Shaping a nanobody against a bacterial Rieske domain-containing protein

A tryptophan, set in a loop between an arginine and a histidine, is the most distinctive residue of this site on a bacterial Rieske domain-containing protein. Around it lie further loops, strands and helical turns. None of the nanobodies described here was made or assayed, so every structure and binding effect is a prediction.

The target sequence: MSQRIKMCQVNELPAGRVVEKRIMARRVAVFNDRGTFYAIESDCKHMKASLAAGEVAEGVVTCRWHQWKYDLRTGECLGRPGMRLRTYPVEIVDDTIILVV

The starting nanobody: QVQLVESGGGLVQAGGSLRLSCAASGYTSGIEEIGWFRQAPGKEREGVAAMIRSDGSELYADSVKGRFTISRDKGKNTVYLQMDSLKPEDTATYYCAALVQDPGGIKGLQWGQGTQVTVSS

Structure prediction before any mutation:
Amino acid sequence: MSQRIKMCQVNELPAGRVVEKRIMARRVAVFNDRGTFYAIESDCKHMKASLAAGEVAEGVVTCRWHQWKYDLRTGECLGRPGMRLRTYPVEIVDDTIILVV
Amino acid sequence: QVQLVESGGGLVQAGGSLRLSCAASGYTSGIEEIGWFRQAPGKEREGVAAMIRSDGSELYADSVKGRFTISRDKGKNTVYLQMDSLKPEDTATYYCAALVQDPGGIKGLQWGQGTQVTVSS
């Protein structure tokens, strides 16, 4: 069955902040894009740099290294079909952001 | 608060070498990534090299591969950038930057104040 992992409180993740945790063999980051929270595998497919260092705008996170862009909703790398990061459901329970793995 | 202090910049002729240092302190939980960015006048800041804590990986911009080497001091969070075969287009302000894991999460990159590297032709 799925596991639920507490990531942080909602008030700890205003726009422009990110939380990242290692979950098993992956780094997973939670982004706040205009009040909606998205959880996505944070190792950029290009060179494994963390997308937690990236910039978020309009549902897209941009890796700072070579400007690879990922859709936060789907994990797809823009302009590179077939390059997809795993996304994770996010639940909010009592102001706690919970990752469903 | 994390403090990133760069040193080692200067003026060098093309083909020469410089070694930049970045000392990191004031962090509580650790540094997930640390490395170097640079910004030439009129250009956007770009990544140069980084070291990833989780698997020890080194990242390099394509423009510096084979010429620049990132390394770290054992037992400390001091990161070095060895810059060999320098070209005039490497002229820029070089910034140390780090992803710092605090108990409350990551707040994006933390930046040093920069050190100037000027490569004359």

Numbering runs sequentially along each chain, without an antibody scheme. Each mutant was built on and compared with the template, meaning the best design up to that point. The starting nanobody had no dependable placement on the target.

When I106L+L109P was applied to CDR3, predicted binding went down. Leucine reshaped one hydrophobic side chain and proline constrained the backbone, but neither design docked convincingly, so no contact could be blamed.

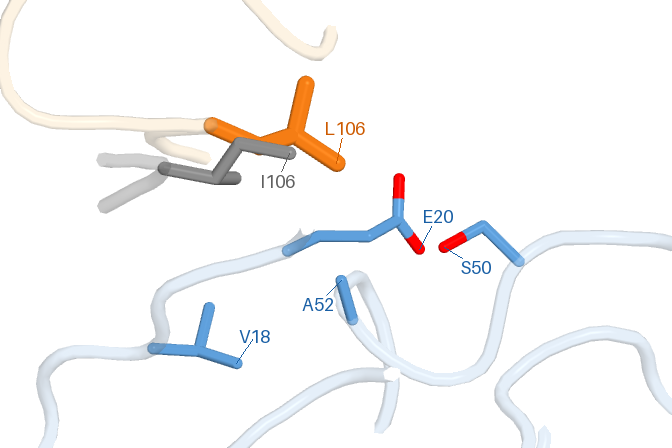
I106L near target Val18, Glu20, Ser50 and Ala52, with the old side chain gray, the new one orange and target residues blue. Throughout, dashed lines are the polar contacts of just the one model drawn; the text goes by what most predictions agree on, which may be fewer bonds.

With G30S+I106Q+K107L in place, modelled binding fell. This put a serine in CDR1 and traded a hydrophobic residue and a positive charge in CDR3 for an amide and a leucine. The placement remained uncertain.

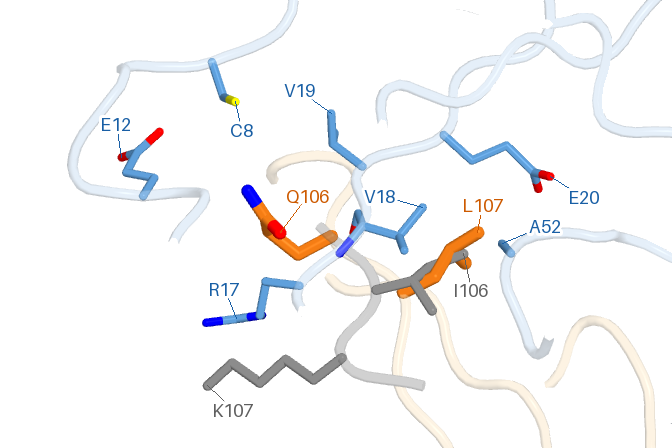
I106Q and K107L near target Cys8, Glu12, Arg17, Val18, Val19 and Glu20.

Against the template, L99W+I106N+K107E was predicted to leave binding about unchanged. Added bulk, added polarity and a charge reversal in CDR3 produced no credible interface, and the template stayed.

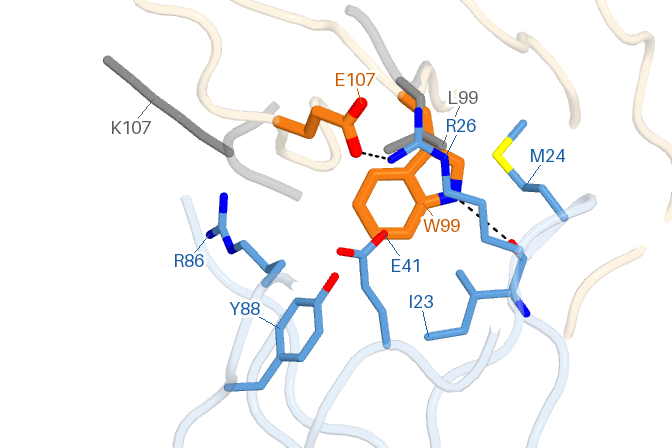
L99W and K107E near target Ile23, Met24, Arg26, Glu41, Arg86 and Tyr88, with the old binder overlaid on the new pose.

The Q101H+G108V mutant probably bound worse, according to the prediction. Valine would restrict CDR3 more than glycine did, but there were no trustworthy contacts to explain the drop.

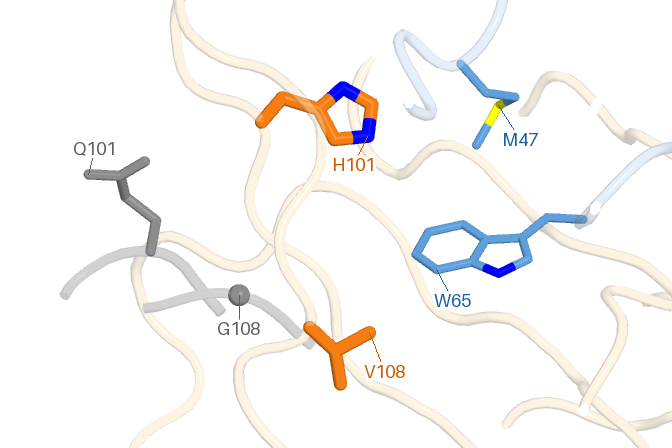
G108V and Q101H near target Met47 and Trp65, with the old binder overlaid on the new pose.

When I52W+L59I+K107Y was introduced, computed binding declined. New aromatic rings in CDR2 and CDR3, along with a reshaped aliphatic residue in CDR2, still left the nanobody without a defined seat.

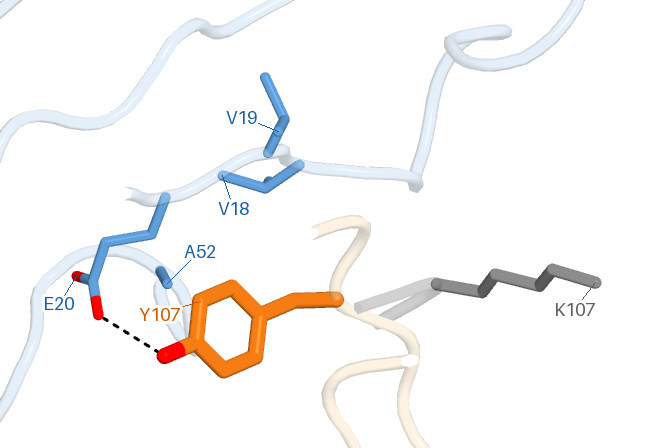
K107Y near target Val18, Val19, Glu20 and Ala52, with the old binder overlaid on the new pose.

With S54R+Q101R in place, predicted binding stayed roughly level. Extra positive charge in CDR2 and CDR3 did not settle the docking, and the starting sequence remained the template.

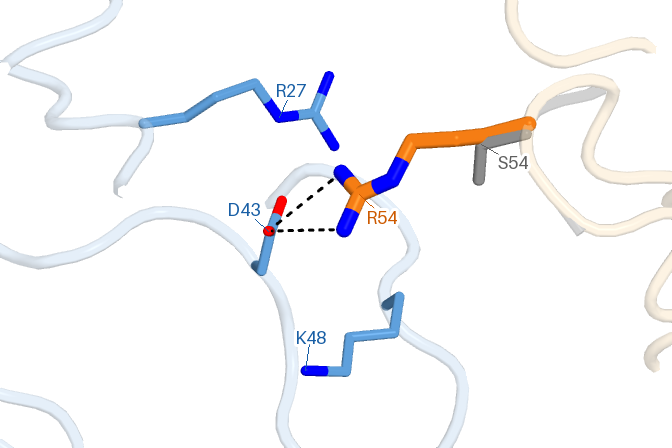
S54R near target Arg27, Asp43 and Lys48, with the old binder overlaid on the new pose.

Against the template, I52F was predicted to give a far better binder, and it became the new template. The nanobody now took up a definite position, yet its Phe52, in CDR2, had no consistent contact with the target. The contacts therefore did not explain the gain, although the ring may have helped organize the binder's own surface.

The interface lay elsewhere. Binder Ile106 rested against target Cys8, Glu12, Leu13, Arg17 and Val19. Binder Gly105 and Lys107 made main-chain hydrogen bonds to target Glu20 and Val18 respectively, much as paired strands do, and the lysine also formed a salt bridge with Glu20.

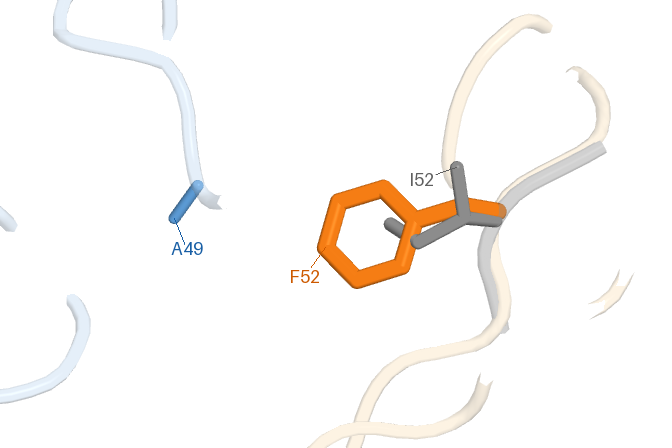
I52F near target Ala49, with the old binder overlaid on the new pose.

The E33Q+F52I+I106L mutant was predicted to bind worse. Binder Leu106 reached only Glu12 and Val19 of the patch that isoleucine had covered, suggesting a poorer fit. In CDR1, Gln33 still grazed target Trp65 but no longer Ala53, while binder Leu59 picked up target Ala49. The complex held together with isoleucine back at 52, so phenylalanine was not strictly required for docking.

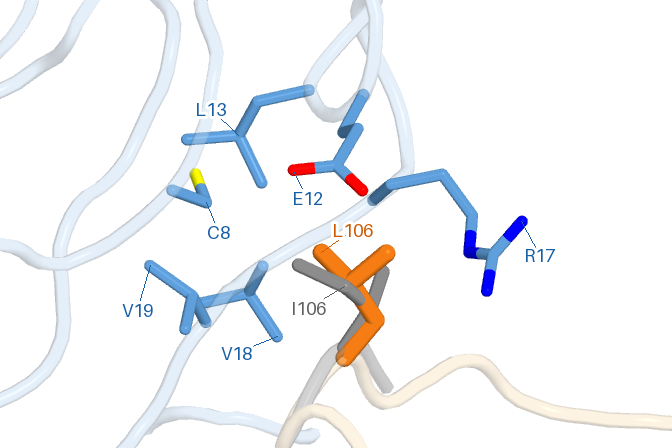
I106L near target Cys8, Glu12, Leu13, Arg17, Val18 and Val19.

When S57Y+L59W was applied to CDR2, predicted binding dropped steeply and the docking became unreliable. Binder Ser57 had only brushed target Lys48, and binder Leu59 had lain against target Met47 and Trp65. Two large rings may have overcrowded this corner.

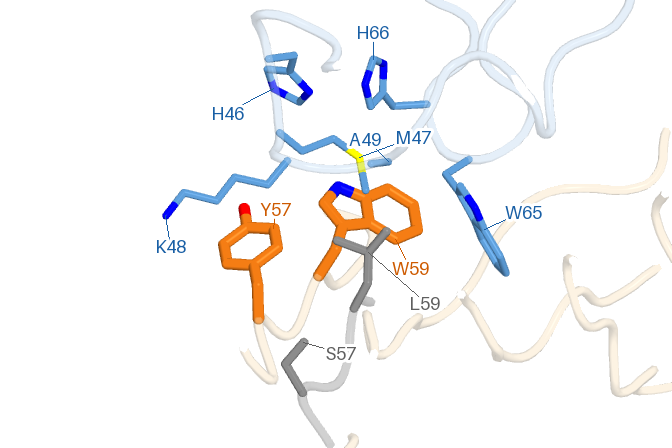
L59W and S57Y near target His46, Met47, Lys48, Ala49, Trp65 and His66.

With F52M+L99E+G105R in place, modelled binding fell sharply, and no clear placement survived. Besides removing the binder's Phe52 ring, this put a carboxylate where its Leu99 had touched target Ala53, and an arginine at the glycine bonded to target Glu20. Burying charge against a methyl group is costly, though any of the three could have been responsible.

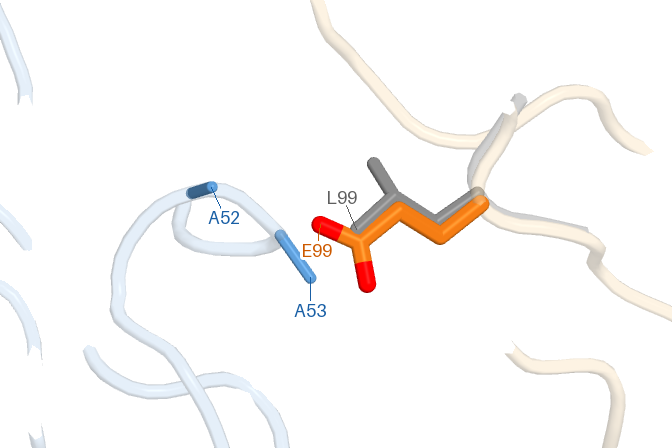
L99E near target Ala52 and Ala53, with the mutant overlaid on the earlier design's pose.

Against the template, S57Y+I106M+K107W was predicted to make a far poorer binder, with no settled orientation. Flexible methionine replaced the binder's well-seated Ile106, and tryptophan could not reproduce its Lys107 salt bridge to target Glu20. The tyrosine, already seen in another weaker mutant, may also have contributed.

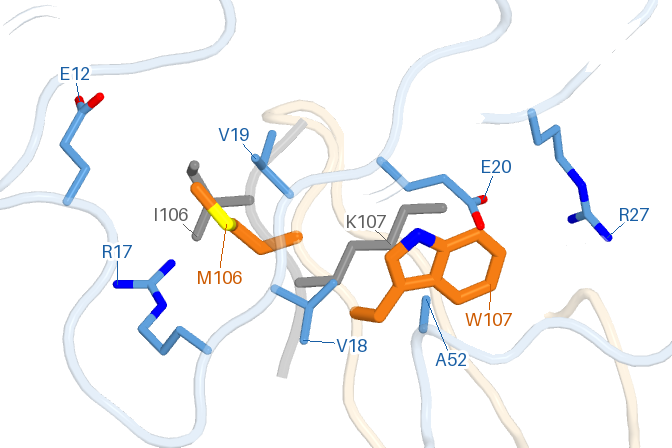
I106M and K107W near target Glu12, Arg17, Val18, Val19, Glu20 and Arg27.

The D55S+G105R+L109H mutant probably bound far worse, since the prediction no longer placed it securely. Binder Asp55 had made no lasting contact, but binder Leu109 had leaned on target Ala53 and Arg64, where histidine would be more polar. G105R again accompanied a large loss, hinting that the main-chain pairing with target Glu20 suited glycine.

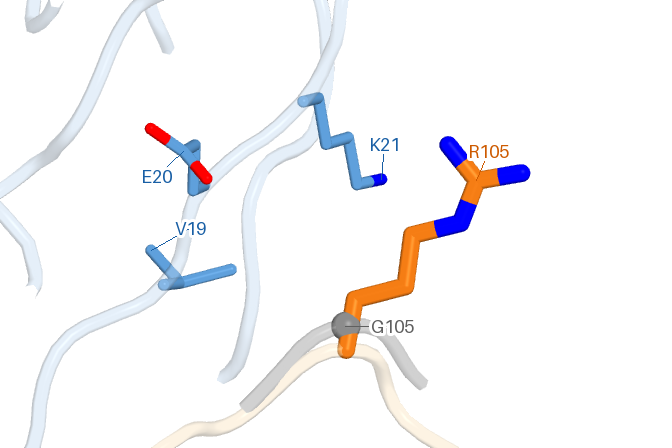
G105R near target Val19, Glu20 and Lys21.

When L59V+L99W+I106P was introduced, computed binding went down steeply and the pose dissolved. All three binder positions had made nonpolar contacts. Valine shortened the reach toward target Met47 and Trp65, tryptophan may have been too large beside target Ala53, and proline could have distorted CDR3 between its main-chain hydrogen bonds.

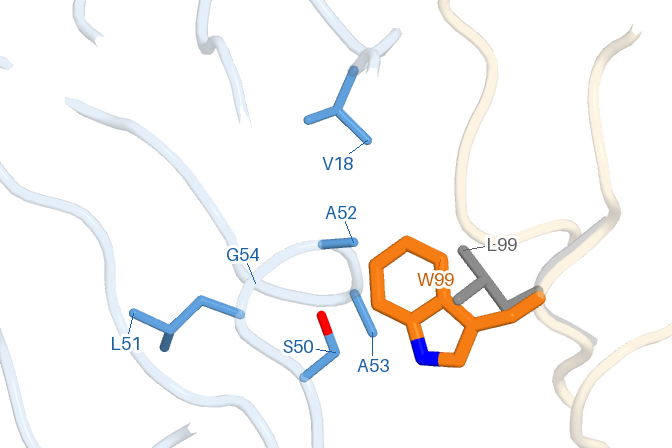
L99W near target Val18, Ser50, Leu51, Ala52, Ala53 and Gly54, with the mutant overlaid on the earlier design's pose.

With S54R+L109F in place, predicted binding rose greatly, and this became the template. Where serine had had no steady partner, binder Arg54 formed a salt bridge with target Asp43 and lay along target Arg27, despite the positive charges of Arg27 and nearby Arg22. Binder Phe109 kept the leucine's contacts with target Ala53 and Arg64 and extended to Trp65.

Binder Phe52 now met Trp65 too, and binder Glu33 hydrogen-bonded to the backbone of target Ser50, while framework Gly47 lost its main-chain bond to target Arg64. Neither substitution could be credited alone. S54R had brought no gain alongside Q101R, perhaps because the nanobody was not yet positioned to use it.

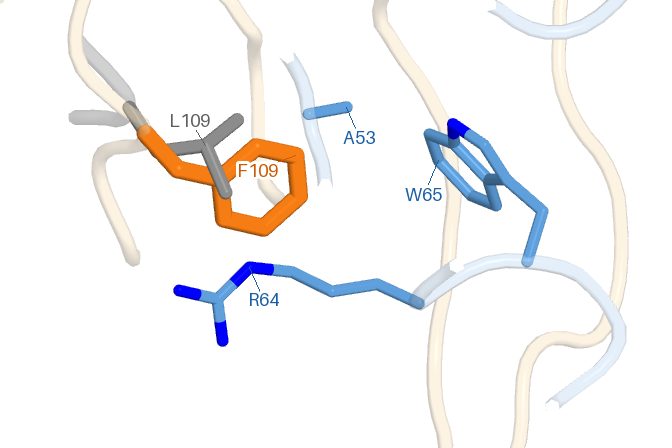
L109F near target Ala53, Arg64 and Trp65.

Against the template, S29F+L59D+L99F was predicted to give a better binder, and all three substitutions were carried forward. Binder Phe99 added target Val18 to the leucine's Ala52 and Ala53, a nonpolar surface suited to a flat ring. Binder Asp59 gave up target Met47, settled against Lys48 and hydrogen-bonded to His66, a plausible home for a short acidic side chain. Position 29 in CDR1 stayed clear of the target.

Nearby, target Lys48 gained contact with binder Phe52 and a backbone hydrogen bond with binder Glu58, and binder Glu33 reached target Ala49. Binder Arg54 moved away from target Arg22, while binder Phe109 let go of target Ala53. The gain belonged to the combination.

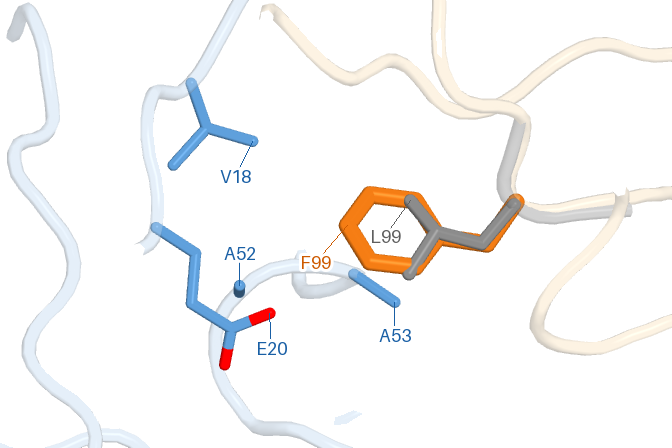
L99F near target Val18, Glu20, Ala52 and Ala53.

The E32L mutant probably bound about equally in the prediction, so the template stayed. Binder Glu32 in CDR1 had sat close to target Glu20, and leucine removed that pairing of like charges without making a contact of its own. The repulsion was apparently cheap, perhaps because binder Lys107 offset it.

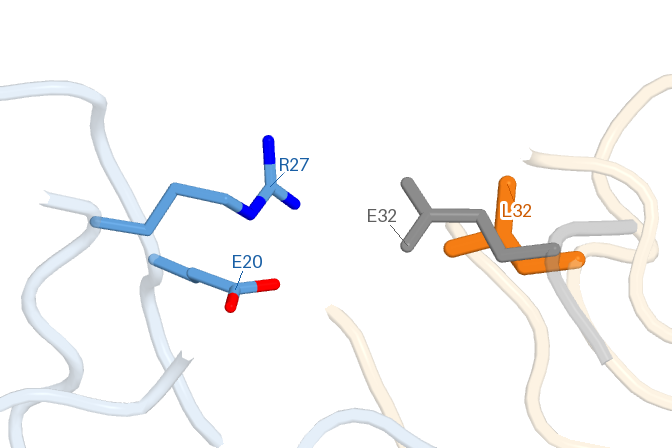
E32L near target Glu20 and Arg27.

When F99L+I106Q+K107L was applied, predicted binding went down sharply. Binder Leu99 lost target Val18, and binder Gln106 abandoned the isoleucine's whole patch, touching only Val18. Binder Leu107 kept the main-chain bond to Val18 and its contact with target Glu20, but not the salt bridge. Binder Phe109 regained target Ala53, and the like-charge pairings of binder 107 with target Arg27 and binder Glu32 with target Glu20 disappeared, evidently without making up the loss.

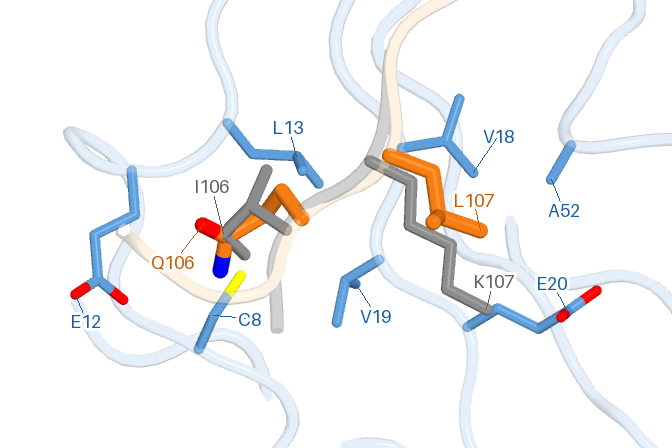
I106Q and K107L near target Cys8, Glu12, Leu13, Val18, Val19 and Glu20.

The best design overall carried S29F+I52F+S54R+L59D+L99F+L109F. It had a confidently modelled interface and was predicted to bind far better than the starting nanobody.

Its sequence: QVQLVESGGGLVQAGGSLRLSCAASGYTFGIEEIGWFRQAPGKEREGVAAMFRRDGSEDYADSVKGRFTISRDKGKNTVYLQMDSLKPEDTATYYCAAFVQDPGGIKGFQWGQGTQVTVSS

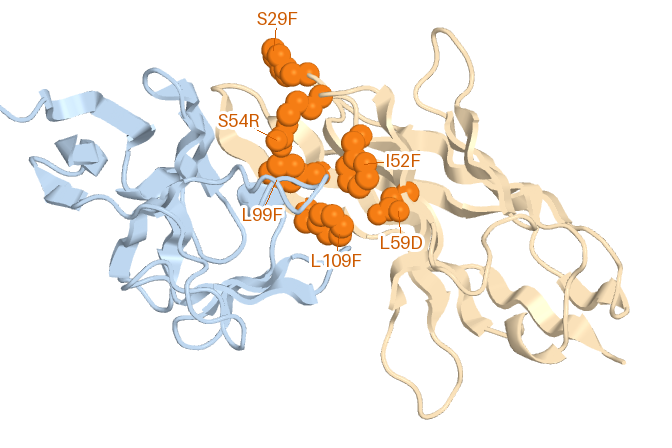
The final complex, with the target pale blue, the binder pale orange and the side chains that differ from the start as orange spheres.

The predictions favored a CDR3 running along the target's Val18 to Glu20 strand, with glycine at 105, isoleucine at 106 covering the patch around target Leu13 and Val19, and lysine at 107 pairing with target Glu20. Binder Asp102 added a salt bridge to target Arg17. Phenylalanine suited binder 99, over target Val18, Ala52 and Ala53, and binder 109, against target Arg64.

Target Trp65 was best enclosed by binder Phe52, Ala50 and framework Phe37, with a hydrogen bond from binder Glu33. At the polar rim, the models preferred arginine at binder 54 for target Asp43 and aspartate at binder 59 for target Lys48 and His66.

The predictions disfavored combinations that replaced binder Gly105, Ile106 or Lys107 once the nanobody was docked, put tyrosine at 57 or tryptophan at 59, or put glutamate or tryptophan at 99. Those substitutions always came with others, so their individual costs remain inferences. Removing the like-charge pairing at binder 32 brought no clear predicted benefit.